# Mutating an antibody Fv against Sthe_1691

The starting design is an antibody Fv modelled against the bacterial UPF0235 protein Sthe_1691. Every structure and binding effect described here is computed rather than measured.

Target: MIDELTLRQTADGTQVTVRVTPRASRTQVDGVADGALRVRLAAPPVEGAANRALTEFLANLLRLPKRDVELVAGARGRQKTVLLRGLTPADVSERLTAALER

Starting design: VH: EVQLVESGGGLVKPGGSLRLSCAASGFTFSSYAMHWVRQTPEKRLEWVATILSTGDDTYFPDSVKGRFTISRDNAKNSLYLQMNSLRAEDTAVYYCARFDPFKIEGSGPRMYVWGQGTTVTVSS VL: DIVMTQTPLSLSVTPGQPASISCKSSQRLLNLLGYNALNWYLQKPGQSPQLLIYYASKRASGVPDRFSGSGSGTDFTLKISRVEAEDVGVYYCMQHLTRFKTFGGGTKVEIK

Computed backbone of the complex, before any changes:
Amino acid sequence: MIDELTLRQTADGTQVTVRVTPRASRTQVDGVADGALRVRLAAPPVEGAANRALTEFLANLLRLPKRDVELVAGARGRQKTVLLRGLTPADVSERLTAALER
Amino acid sequence: EVQLVESGGGLVKPGGSLRLSCAASGFTFSSYAMHWVRQTPEKRLEWVATILSTGDDTYFPDSVKGRFTISRDNAKNSLYLQMNSLRAEDTAVYYCARFDPFKIEGSGPRMYVWGQGTTVTVSS
Amino acid sequence: DIVMTQTPLSLSVTPGQPASISCKSSQRLLNLLGYNALNWYLQKPGQSPQLLIYYASKRASGVPDRFSGSGSGTDFTLKISRVEAEDVGVYYCMQHLTRFKTFGGGTKVEIK
């Protein structure tokens, strides 16, 4: 059963798999599927626009500089791998918890 | 084997100070957020502090904010709780803890590890 | 602050009989990730608390299947299908919906 958000520690920070749904009315976290964070984006299904919307959303959500949120795989398609530079998985967990309070 | 061992408890008068230590072993300490939780004589459990992995972010409940500080030395695998302006209601067994709220790939089962506790008594 | 209310304060149970413990929160504990941010712990006599259940219903590694958690929103239940002597101690619920974690007041379970 895969119903928990799964994080991966790397030398540069934490990687998270994100599953994106474009053309949403607003950008928001929408659960977990198969270990991936589900995110709805208020962005057209155009590769560059969706990718920038996602990284900007995650940077704001986790209170990171935009340069520290990097798409490292999945530039095309709905499943993407994002590197959160400088954070451990435990730090991501606490920051995401704080962000989801709101 | 994940182990957390607290020390530094004792008897102190109201208004005094005490510093607790927690020695961590069996895991990569610098990769985890750490917590202090206390248990009162009435057996109530209260969270009292959280520190993120680098030590730069800390959180406290209002009951101890401004009086307690939390710090860590990742080179020494050590966690600290500095308690100032102690009150009788701070009397408790203090546990350090590692809580894993999300799954970490390759790290095995979710771990909620508590130390054995160290007793702080604040009394005239 | 999210207030956690446990009932009963104590239980005295004949061995082999079921036990049920209630935990109610002042706010809904379902988060945007889709799970209830509620854990159950057991503190056996002379020991530190140990995790039994996380996300309201998932058993921690090594926890016997006679322990089960259920509920959602604000109302949660821990059940022990057949209480054994090793199950004595104080049971606590804890919410971790926010970074300001709070515990229920505890439920002491004893054997008659």

Numbering is sequential along each chain, with antibody residues marked heavy or light. Heavy CDR3 pairs its backbone with target L5 and L7, while light CDR1 rests against target G31, V32, L96 and L100. Heavy CDR2 and light CDR3 meet the target helix between D91 and E101. Each mutant is built from and compared with the best design so far, called the reference.

## 1. Heavy Y32L and heavy R110N

Heavy Y32 grazes target A90, and heavy R110 forms a salt bridge with target E4. For this mutant, we'd expect binding on par with the reference, which stays. The leucine still grazes A90, but the asparagine has no lasting contact. Heavy S53 also loses its backbone hydrogen bond to target D91, and light L33 leaves target L96. The salt bridge seems dispensable in this background.

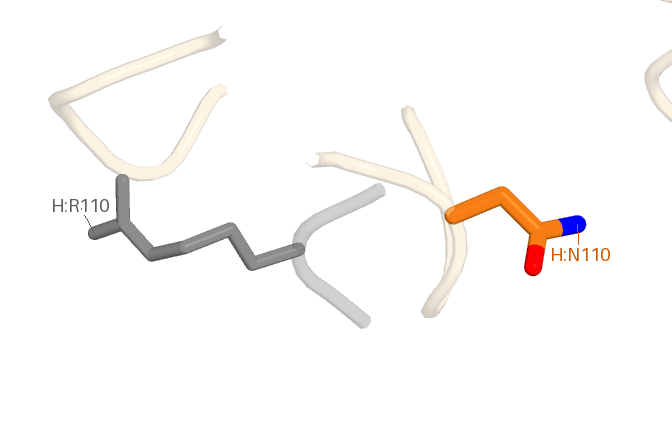
Heavy R110N, with the old binder overlaid on the new pose, the old side chain gray and the new orange; target residues, blue elsewhere, are too distant to draw. Here and below, any dashes link polar atoms that lie close in one sampled model; the text counts only contacts that most of the models share.

## 2. Heavy S31R and heavy F102R

Heavy S31 hydrogen-bonds to target Q9 and T88, and heavy F102 lies against target L5, L7, S93 and L96. Built from the reference, this mutant is predicted to be much the weaker binder. It cannot be placed reliably on the target. Burying a charge among leucines is a plausible cost, though either arginine could be responsible.

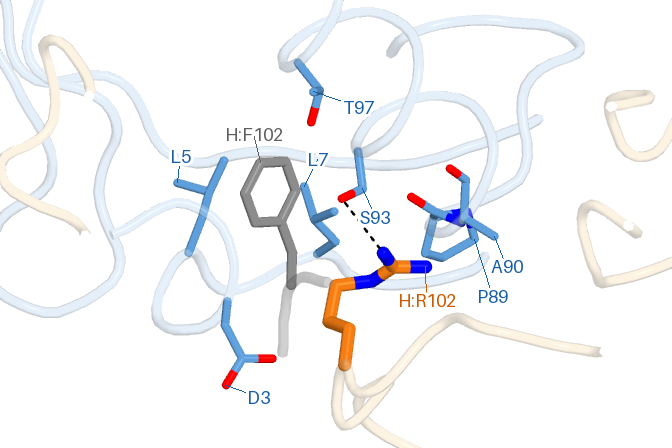
Heavy F102R among target L5, L7, P89 and S93.

## 3. Heavy E105I and light L32I

Heavy E105 pairs backbones with target L7 and forms a salt bridge with target R8. Light L32 pairs backbones with target G31 and touches target L100. The short version: likely no change in binding, so the reference stands. Heavy I105 keeps the backbone bond and lies against target T6 and R8, while light I32 trades the G31 bond for contact with target V29. Added packing may offset the lost polar interactions.

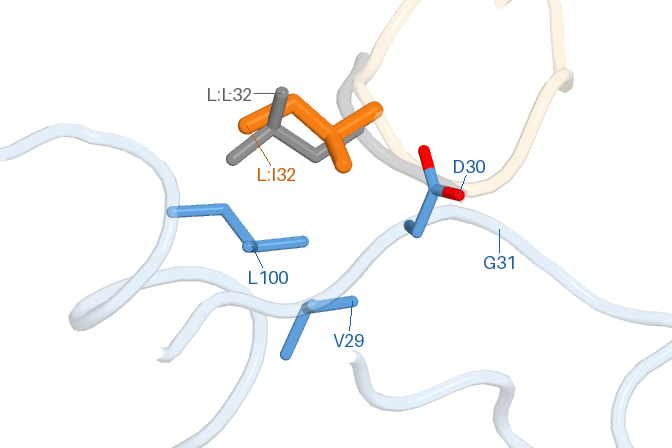
Light L32I beside target V29, G31 and L100.

## 4. Heavy S53G and light L97V

Heavy S53 hydrogen-bonds to target D91 through both backbone and side chain, and light L97 brushes target T97 and E101. We'd expect this mutant to match the reference, which is retained. Glycine keeps the backbone bond, and valine remains peripheral. A new backbone bond between heavy S31 and target A90 may compensate for the missing hydroxyl.

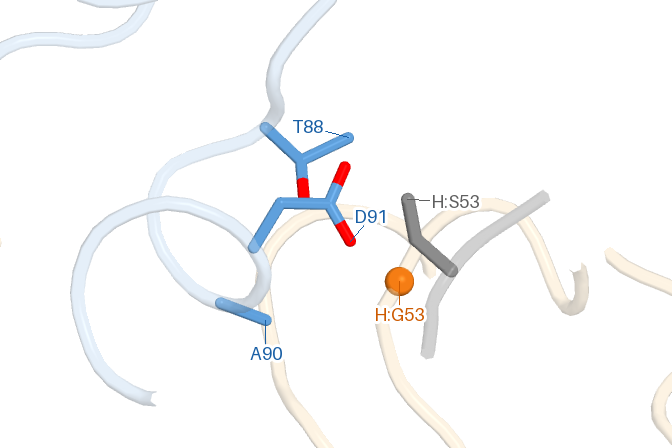
Heavy S53G near target T88, A90 and D91.

## 5. Heavy L52F and light R99Q

Heavy L52 rests on target E94. Light R99 touches target A98 and holds target E101 by a salt bridge and a backbone hydrogen bond. Against the reference, this is predicted to be a far weaker binder. No dependable pose emerges, so crowding by the ring and loss of the charge both remain possible causes.

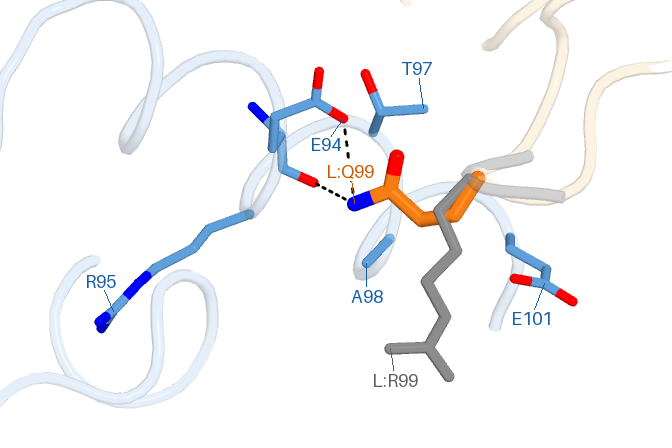
Light R99Q alongside target E94, A98 and E101.

## 6. Heavy S53I and light Y55V

Heavy S53 hydrogen-bonds to target D91, and light Y55 lies against target E4. In short, the prediction is much worse binding. The pose is uncertain. A branched, nonpolar isoleucine may fit poorly beside the aspartate, but we cannot separate that from losing the tyrosine ring.

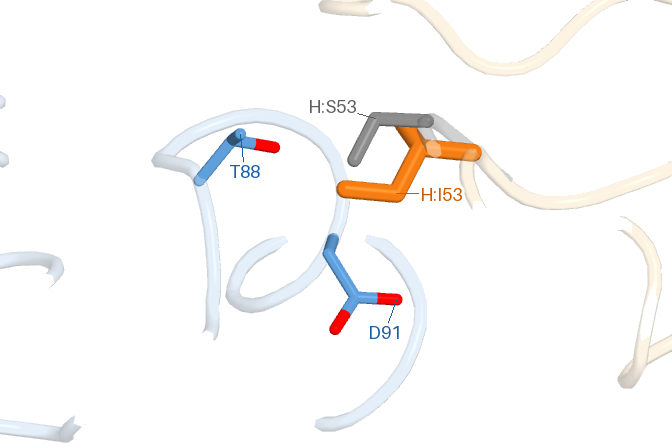
Heavy S53I next to target T88 and D91.

## 7. Heavy L52H and light L33V

Heavy L52 contacts target E94, while light L33 sits among target V32, L96 and L100. Here we'd expect binding far weaker than the reference's. The model settles on no trustworthy arrangement. Valine may be too short for that hydrophobic patch, or the heavy-chain site may accommodate rings poorly, which would also fit mutant 5.

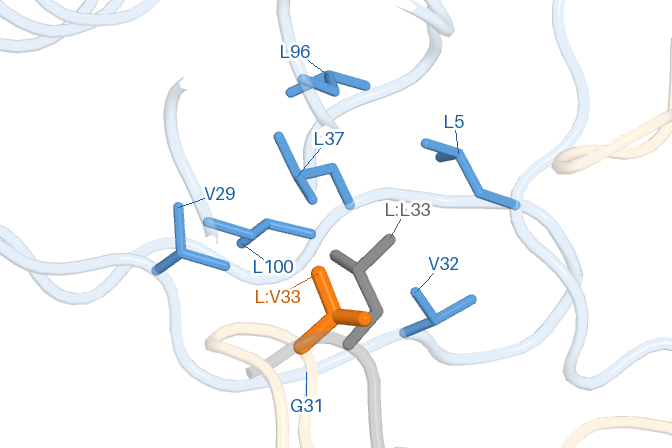
Light L33V among target V32, L37, L96 and L100.

## 8. Heavy S53N

This time heavy S53, the hydrogen-bonding partner of target D91, changes alone. The mutant is predicted to be a weaker binder than the reference. Asparagine keeps the hydrogen bonds and adds packing against D91, yet light L33 loses target L96. The larger side chain may nudge the whole Fv, and a preference for small residues here fits the glycine and isoleucine mutants too.

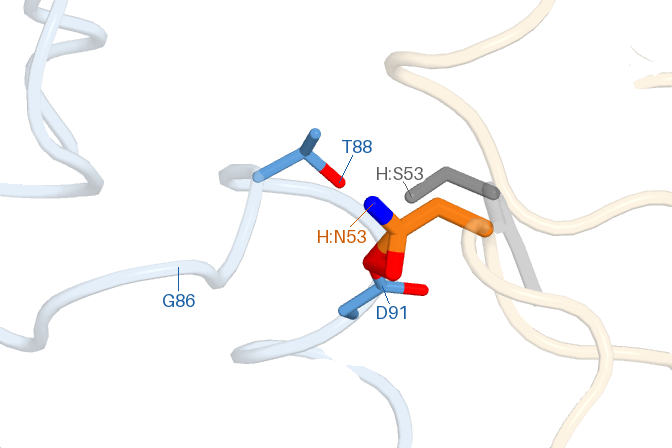
Heavy S53N beside target G86, T88 and D91.

## 9. Heavy E105W and light L33Y

Heavy E105 engages target L7 and R8, and light L33 occupies the target's V32, L96 and L100 patch. The short version: likely far worse binding. The new contacts cannot be read with confidence. Together with mutant 7, this suggests a patch sized for leucine, although the bulky tryptophan could also be responsible.

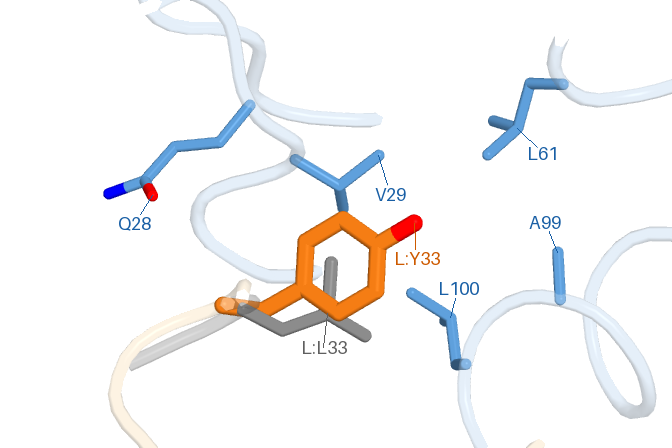
Light L33Y, with the old binder overlaid on the new pose, near target V29, L61 and L100.

## 10. Heavy Y32S and light K101S

Heavy Y32 skims target A90, and light K101 forms a salt bridge with target E94. We'd expect binding level with the reference, which stays in place. Heavy S32 still skims A90, the bridge disappears, and light L33 loses target L96, while heavy S31 gains packing against target T88. This bridge also appears to be one the interface can spare.

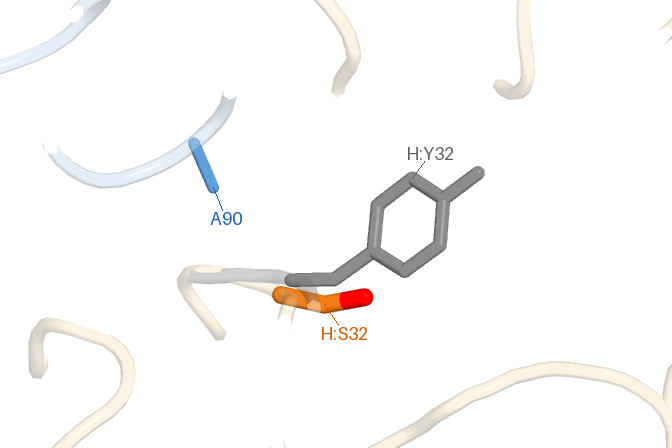
Heavy Y32S near target A90.

## 11. Heavy I104W

Heavy I104 rests against target P89. The modelled mutant is neither a stronger nor a weaker binder, and the reference is kept. Tryptophan reaches target L7 as well as P89, but heavy K103 loses its backbone bond to target L5. The gain and loss may cancel.

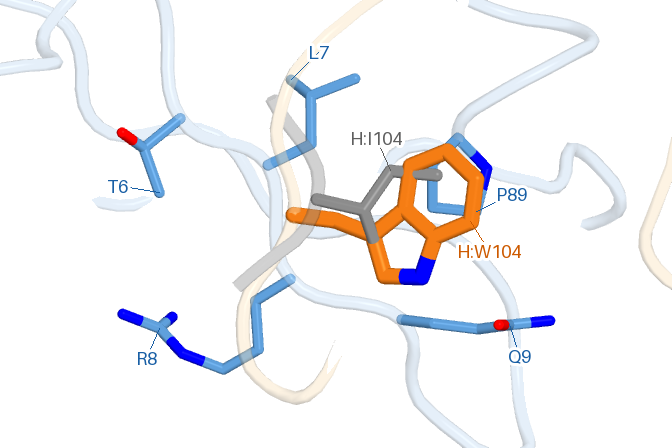
Heavy I104W beside target L7, R8 and P89.

## 12. Heavy F102T and light T98K

Heavy F102 contacts target L5, L7, S93 and L96, and light T98 touches target E101. In brief, binding is likely unchanged, and the reference remains. Threonine retains L7 and S93 and hydrogen-bonds to the L5 backbone, perhaps making up for lost hydrophobic contact. The lysine lies against E101 without forming a salt bridge.

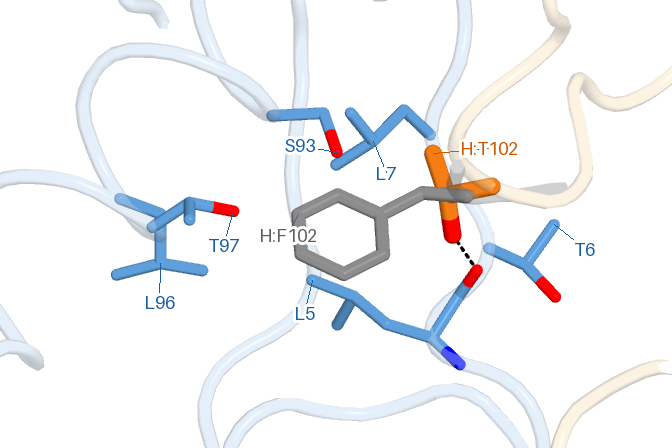
Heavy F102T among target L5, L7, S93 and L96.

## 13. Heavy A33Y and light Y54K

Heavy A33 just reaches target A90 and E94, while light Y54, a framework residue, touches and hydrogen-bonds to target E4. For this pair, we'd expect binding much weaker than the reference's. There is no reliable pose to inspect. Tyrosine may not fit the space alanine occupied, though the lysine could contribute too.

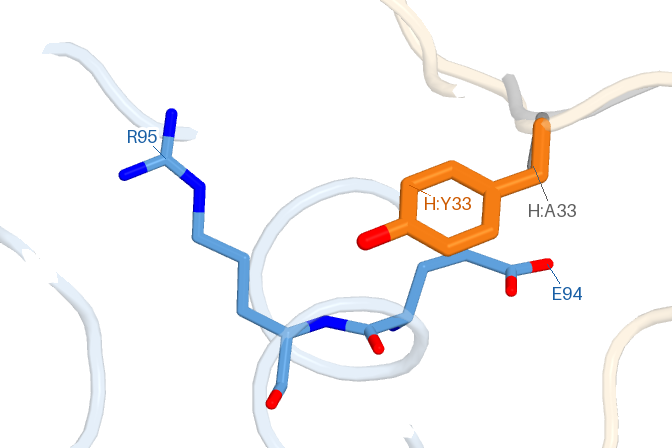
Heavy A33Y, with the old binder overlaid on the new pose, near target E94 and R95.

## 14. Heavy F102T and heavy R110N

Heavy F102 sits against the target's L5, L7, S93 and L96, and heavy R110 pairs with target E4. This mutant is predicted to be by far the weaker binder. Its placement is unresolved. Each mutation was tolerated with a different partner, so the original residues may back each other up in holding heavy CDR3 against the target's N-terminal segment.

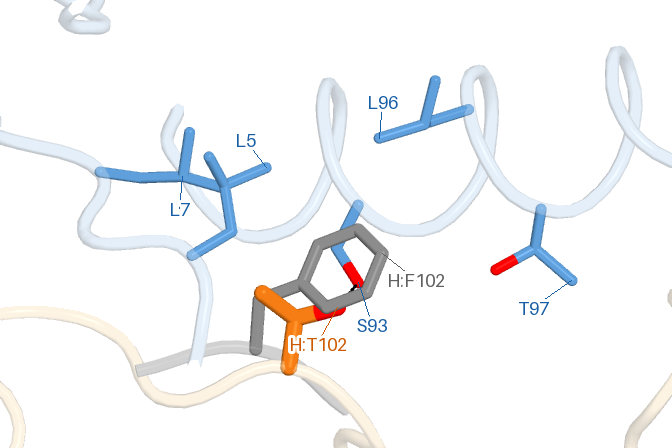
Heavy F102T near target L5, L7, L96 and T97.

## 15. Light L97K

Light L97 makes only glancing contact with target T97 and E101. The short version: likely better binding, and this mutant becomes the reference. Lysine touches the same residues just as lightly, so the contacts do not explain the gain. Longer-range attraction to E101 is plausible, and would fit the lack of change with uncharged valine in mutant 4.

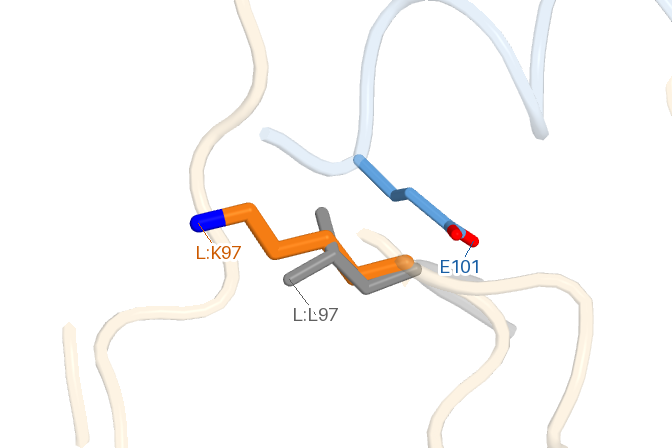
Light L97K beside target E101.

## 16. Heavy P101F and light N36R

In the reference, now carrying light L97K, heavy P101 rests on target S93 and light N36 has no persistent target contact. We'd expect this mutant to bind more strongly, and both mutations are carried forward. Phenylalanine only brushes target S93 and E94, and arginine makes no lasting contact.

Elsewhere, heavy D57 gains a salt bridge to target R63, heavy L52 reaches target D91, and light Y35 replaces light Y54 against target E4. Heavy K103 loses its backbone bond to target L5. The benefit may come from this resettling, and neither mutation can be credited alone.

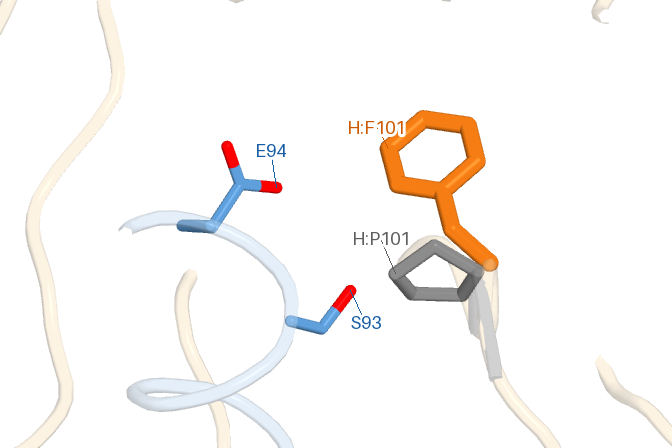
Heavy P101F next to target S93 and E94.

## 17. Heavy Y112H and light Y55H

Heavy Y112 has no stable contact with the target, while light Y55 lies against target E4. Built from the updated reference, this mutant is predicted to be the stronger binder and replaces it. Light H55 stays against E4, and heavy H112 remains unengaged. Heavy F101 gains a backbone hydrogen bond to target S93, while heavy F102 moves from target L5, L7 and L96 to P89 and A90. Heavy CDR3 may now sit better against the helix, through either histidine or both.

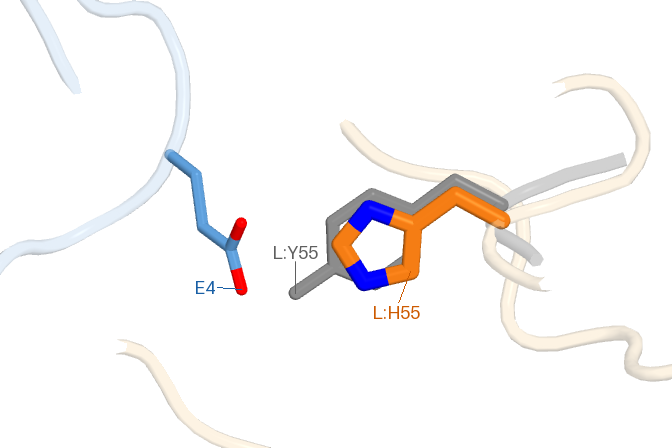
Light Y55H beside target E4.

## The final design and what the target favors

Mutant 17 is the best overall, carrying heavy P101F and Y112H with light N36R, Y55H and L97K. It is predicted to bind far better than the start, with a confidently modelled interface.

Final design: VH: EVQLVESGGGLVKPGGSLRLSCAASGFTFSSYAMHWVRQTPEKRLEWVATILSTGDDTYFPDSVKGRFTISRDNAKNSLYLQMNSLRAEDTAVYYCARFDFFKIEGSGPRMHVWGQGTTVTVSS VL: DIVMTQTPLSLSVTPGQPASISCKSSQRLLNLLGYRALNWYLQKPGQSPQLLIYHASKRASGVPDRFSGSGSGTDFTLKISRVEAEDVGVYYCMQHKTRFKTFGGGTKVEIK

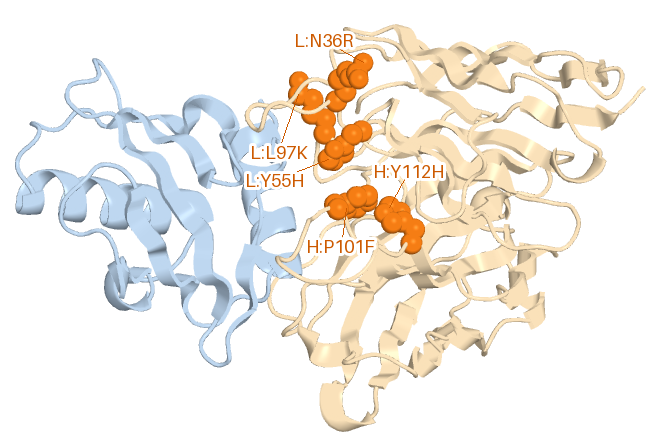
The final complex, with the target pale blue, the binder pale orange and side chains that differ from the start as orange spheres.

The predictions favor backbone pairing from heavy K103 and E105 to target L7, and from light L32 to target G31. Nonpolar side chains cover the hydrophobic patches: heavy F102 and I104 at target P89, and light L32 and L33 around target V32 and L100. Heavy position 53, beside target D91, appears best kept small.

Complementary charges surround these contacts. Light K58, R99 and K101 meet target D3, E101 and E94 respectively, and heavy R110 meets target E4. Heavy D57 pairs with target R63 and R95, and heavy E105 with target R8. Some of these bridges look dispensable, while lysine at light 97 is the only gain isolated to one mutation. The other retained mutations are supported only as pairs.

The predictions disfavor enlarging heavy S53 or giving up heavy F102 and R110 together. More tentatively, because the evidence comes from double mutants, they argue against arginine at heavy 102, rings at heavy 33 or 52, resizing light L33, and removing the charge of light R99.